Biochemist: Which surface of the target does this minibinder cover?

Structural biologist: A largely hydrophobic patch of helices and adjoining loops, edged with charged residues, on a NarL/FixJ family DNA-binding response regulator from Streptomycetaceae. All the structures and outcomes we discuss are computed rather than measured.

Biochemist: The target sequence is: MGTQPNSAGLHVALIIQNTIHRYGIEGMIRSLDGISSVHSANFGVDEIRTWERRQFDAVLASADDLATDDARDAIRGLCGRGMRVLLLVDGPDGLDVPWLAQSGAQGFVDWAGLEPRILADAVTDVTAGKFYVSATLARRLLGRAGPNPLDSAQPWGPAGATLTPRELQVLRLVAQGLSNKQVSRQLQISEHGVKRLVGNVLAKLNCPNRTLAVVRAMEDGLLAV

The starting binder, our first baseline, is: DDELDFSVEIKGLFYKEVKGGKILFIEIDFEGELYVFTVNADKYPKKAEKLVKLTLKFLKNKTPRAFFMFLLNLLIIRKSKN

What does the binder swap F37Y do?

Structural biologist: It ranks higher and becomes the baseline. On the binder's third strand, F37 lies against target L142, A145 and G146. Tyrosine keeps those contacts, reaches P147 and hydrogen-bonds to the backbone of L142. That bond plausibly explains the gain, although the binder also shifts, giving up target V215 and E219.

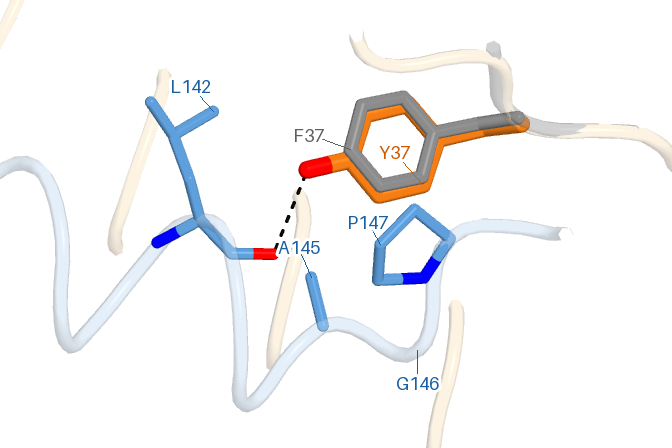
F37Y beside target L142, A145, G146 and P147, with the old side chain gray, the new one orange and target residues blue. Each close-up shows one of several predicted models, with close polar atoms joined by dashes; the discussion ignores those that don't recur across predictions.

Biochemist: And V36S, next door?

Structural biologist: The ranking is essentially unchanged, so the baseline stays. Valine only grazes target P147 and N148, and serine grazes P147. The binder moves, but this side chain seems to contribute little.

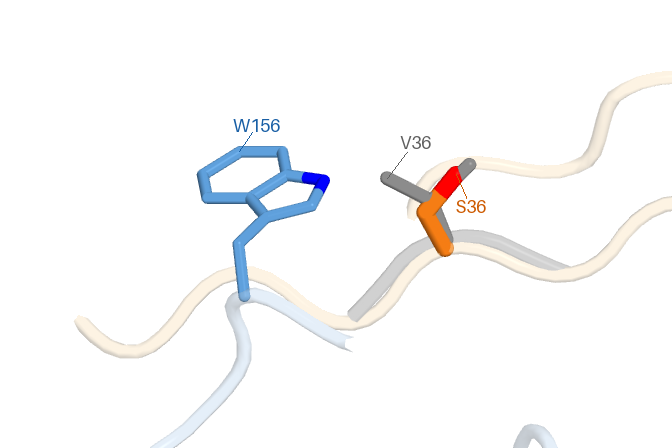
V36S, shown with target W156.

Biochemist: How does F6I+Y37Q+R65L fare?

Structural biologist: It ranks far lower. Binder Q37 loses the backbone hydrogen bond and touches only target A145. The binder's loop residue F6 covers target V133, S134, A135 and A138, whereas isoleucine reaches just A135. Binder L65 still meets target F131 but lacks arginine's hydrogen bond to Q106. Any of these losses could contribute.

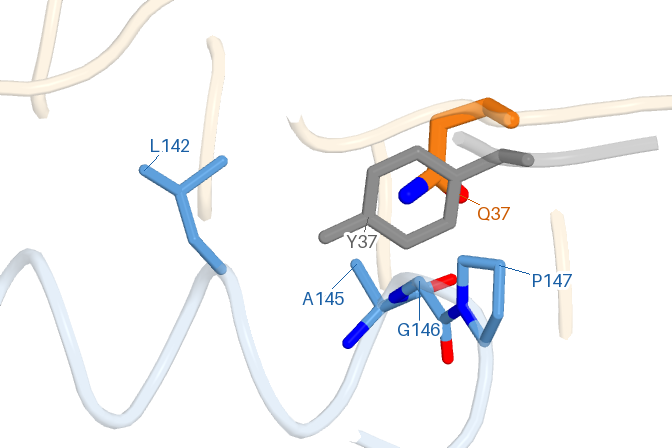
Y37Q with target L142, A145, G146 and P147.

Biochemist: What about D5Y+F68I+L75Q?

Structural biologist: This mutant is expected to reduce affinity. On the binder's second helix, I68 keeps target F108, F131 and V133 but loses L141, while Q75 gives up V97 and A145. Binder Y5 and Q75 gain hydrogen bonds to the target backbone, and a negative charge near target D121 and D125 disappears. The lost hydrophobic contact apparently outweighs those gains.

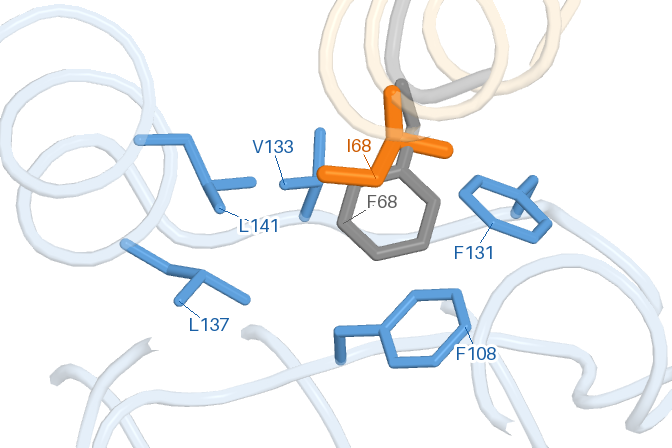
F68I among target F108, F131, V133, L137 and L141.

Biochemist: What happens with F6W alone?

Structural biologist: It ranks lower. Tryptophan retains target V133, A135 and A138 but loses S134, and binder K79 ends up near the similarly charged target R144. The larger ring may fit this loop position less well.

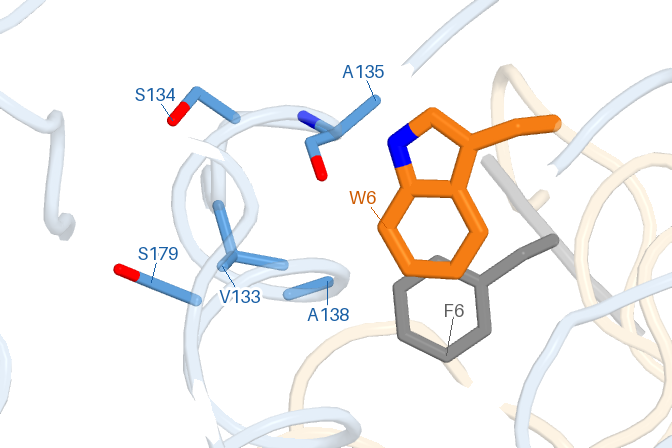
F6W with target V133, S134, A135 and A138.

Biochemist: And Y35W?

Structural biologist: It comes out about level and isn't carried forward. On the third strand, tyrosine touches target L142, and tryptophan adds R139 and G143 as the binder shifts. Extra contact does not necessarily improve predicted affinity.

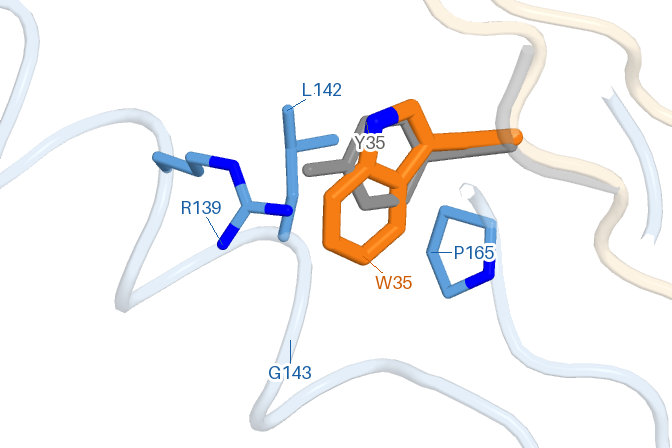
Y35W with target R139, L142, G143 and P165.

Biochemist: Where does L4D+E33Q+K79S land?

Structural biologist: Lower than the baseline. Binder E33 loses its salt bridge to target R139, and binder K79 its hydrogen bond to the backbone of target R144. Binder L4 only brushes target V133 to begin with. None of the replacements makes a lasting contact, so the missing polar links are a plausible cause.

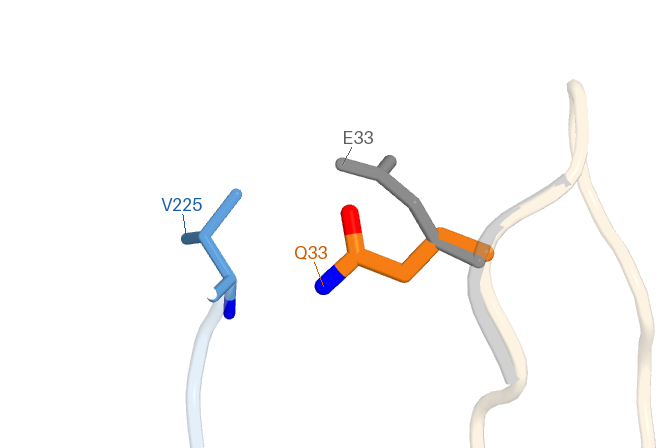
E33Q, shown with target V225.

Biochemist: What is predicted for F30Q+F68I+M69L?

Structural biologist: It is expected to reduce affinity sharply. F30, on the binder's second strand, spans target A135, A138, R139 and L142, but glutamine keeps only L142. Binder I68 again misses target L141, and the salt bridge to R139 goes. Binder L69 touches target A101 as methionine does. Removing the aromatic rings probably matters, though neither swap is isolated.

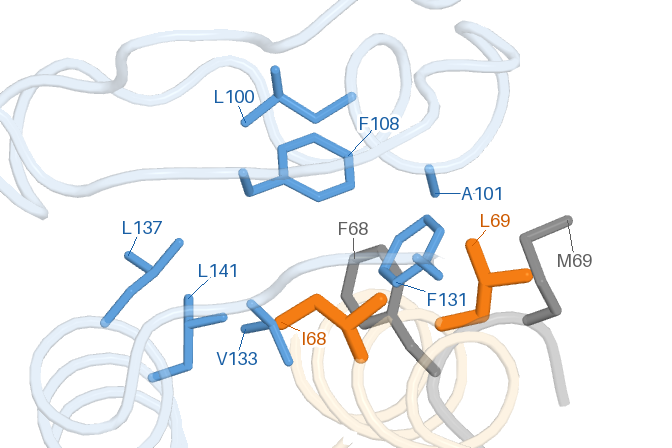
F68I+M69L with target L100, A101, F108, F131, V133 and L141.

Biochemist: And F30D+F68I+M69F, at the same positions?

Structural biologist: It also ranks far lower. The binder cannot be placed reliably, so its new contacts are unknown. Burying aspartate where binder F30 sits would probably be costly, but that is an inference from chemistry.

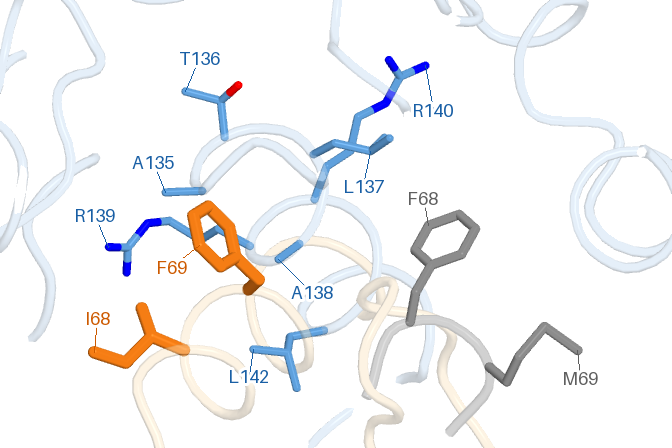
F68I+M69F overlaid on the baseline pose, with target A135 through R140 and L142.

Biochemist: What does F6S do?

Structural biologist: This swap is expected to reduce affinity. Serine holds none of phenylalanine's contacts around target V133 and A135. The binder shifts, and its E31 replaces E33 as the partner of target R139. Since tryptophan also ranks lower, the site seems to suit a hydrophobic group of about phenylalanine's size.

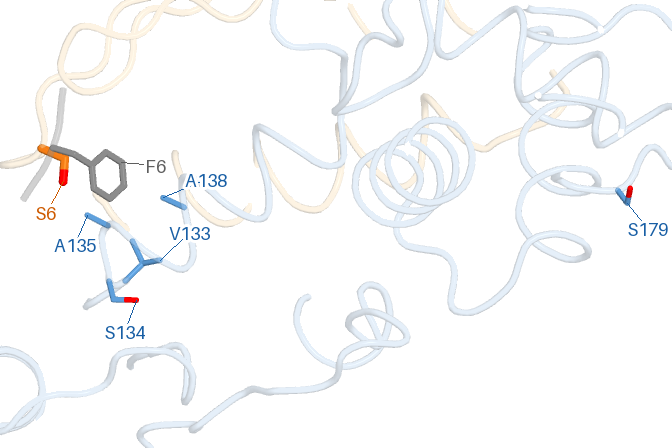
F6S with target V133, S134, A135 and A138.

Biochemist: How about E33D+L72V+L75V?

Structural biologist: It ranks higher, and these swaps join F37Y in the baseline. Binder D33 preserves the salt bridge to target R139 while losing R210. On the second helix, V72 keeps target V97, A101 and L141 but releases L100, which binder F68 now reaches. Binder V75 adds target L141 to V97, R144 and A145. Smaller hydrophobic side chains may let the helix settle more snugly, but no single swap can take the credit.

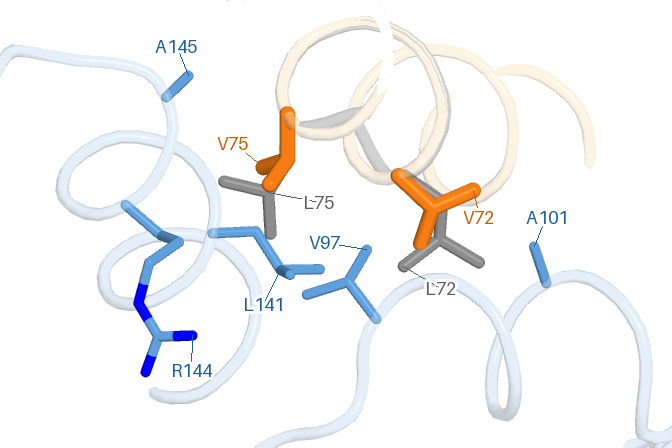
L72V+L75V with target V97, A101, L141, R144 and A145.

Biochemist: What comes of L71Y?

Structural biologist: A large reduction in affinity is expected. Leucine, on that same helix, nestles against target A138, L141 and L142, and tyrosine keeps only L141. As the binder moves, its V72 and V75 lose target L141 and its F68 loses V133. The bulkier, more polar ring probably unseats its neighbours.

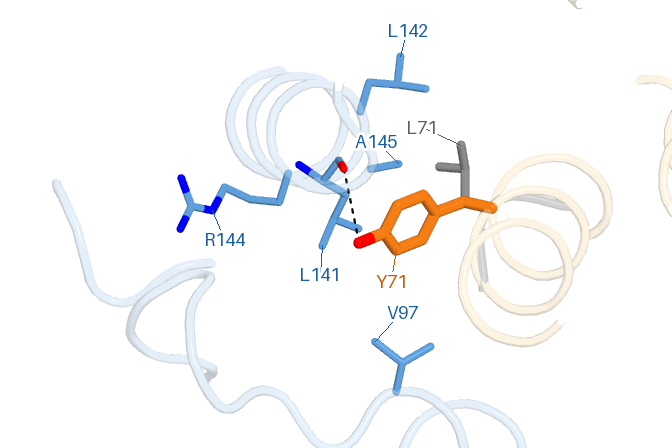
L71Y with target V97, L141, L142, R144 and A145.

Biochemist: And F6P+I28Q+Y37Q?

Structural biologist: That mutant ranks much lower, with no dependable bound arrangement. In the baseline, binder F6 touches target V133 and A135, binder Y37 bonds to the backbone of target L142, and binder I28 just skims that leucine. Losing the rings may hurt, but there are no new contacts to confirm it.

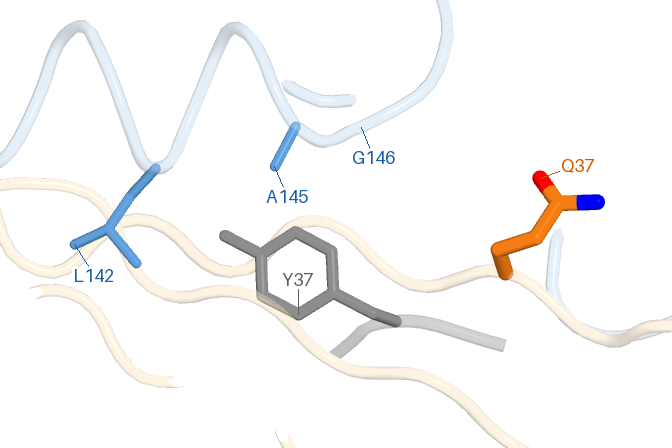
Y37Q overlaid on the baseline pose, with target L142, A145 and G146.

Biochemist: How does D33Y+P64L+I76P compare?

Structural biologist: It is expected to reduce affinity greatly. Binder Y33 forfeits the salt bridge to target R139, while binder L64 keeps proline's contact with target F131. Binder P76 loses target V97 and only brushes R144 and A145. Proline lacks a backbone amide hydrogen, so it may also distort the helix there.

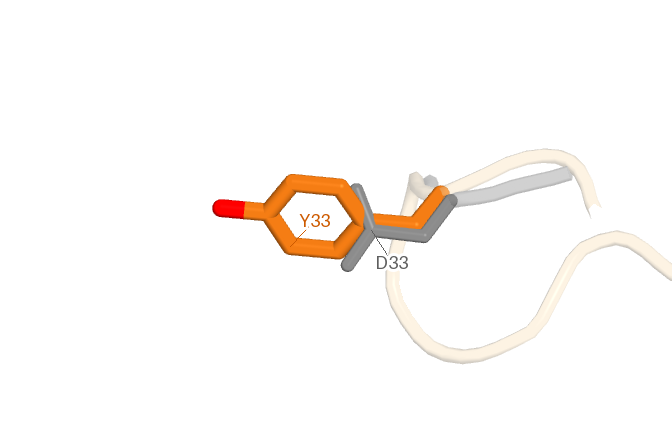
D33Y, with no target residue near enough to draw.

Biochemist: What about F30L+E31W+I76Y?

Structural biologist: It ranks far below the baseline, and its placement is too uncertain for contacts to explain why. The swaps replace binder F30, which covers the patch around target A138, binder I76, which meets target V97, and the loop residue E31, which hardly reaches target R139.

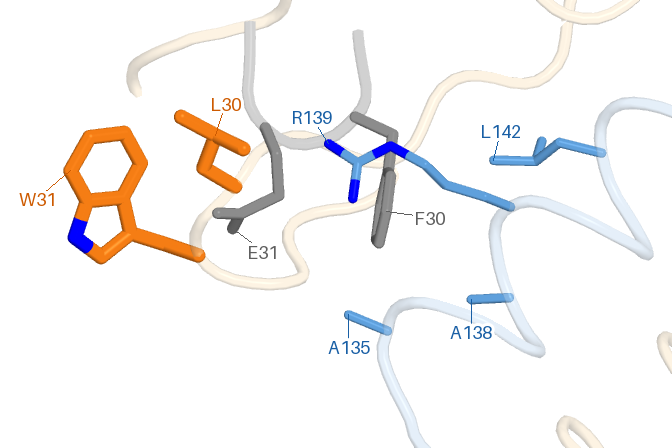
F30L+E31W overlaid on the baseline pose, with target A135, A138, R139 and L142.

Biochemist: Which design ranks highest overall?

Structural biologist: The one carrying E33D+F37Y+L72V+L75V. It ranks far higher than the start, and its interface is predicted with confidence.

Its sequence is: DDELDFSVEIKGLFYKEVKGGKILFIEIDFEGDLYVYTVNADKYPKKAEKLVKLTLKFLKNKTPRAFFMFLVNLVIIRKSKN

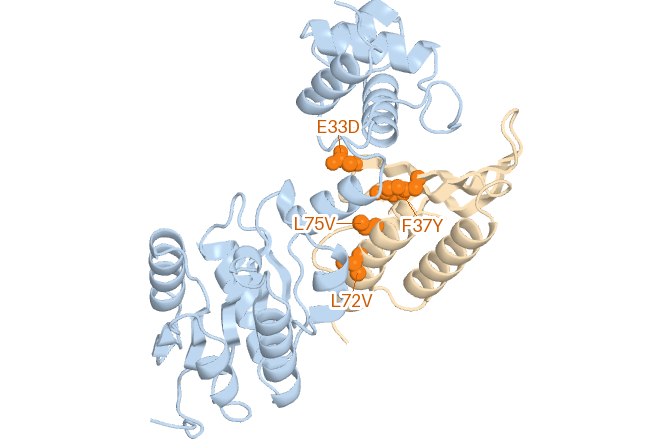
The final complex, with the target pale blue, the binder pale orange and side chains that differ from the start as orange spheres.

Biochemist: So what does this target want from a binder?

Structural biologist: The predictions favor a closely fitted hydrophobic face over target V97, F131, V133, A138, L141, L142 and A145. The binder's helix supplies F68, L71, V72, V75 and I76, joined by F30 from the sheet and F6 from a loop. At the edges, they favor tyrosine at binder position 37, bonding to the target backbone, and an acidic residue at 33, facing target R139.

Single swaps support tyrosine at 37 and argue against tyrosine at 71 and serine or tryptophan at 6. Combined swaps suggest, less directly, keeping aromatic rings at 30 and 68 and compact hydrophobic side chains at 72 and 75, while avoiding polar replacements in that face and proline within the contacting helix.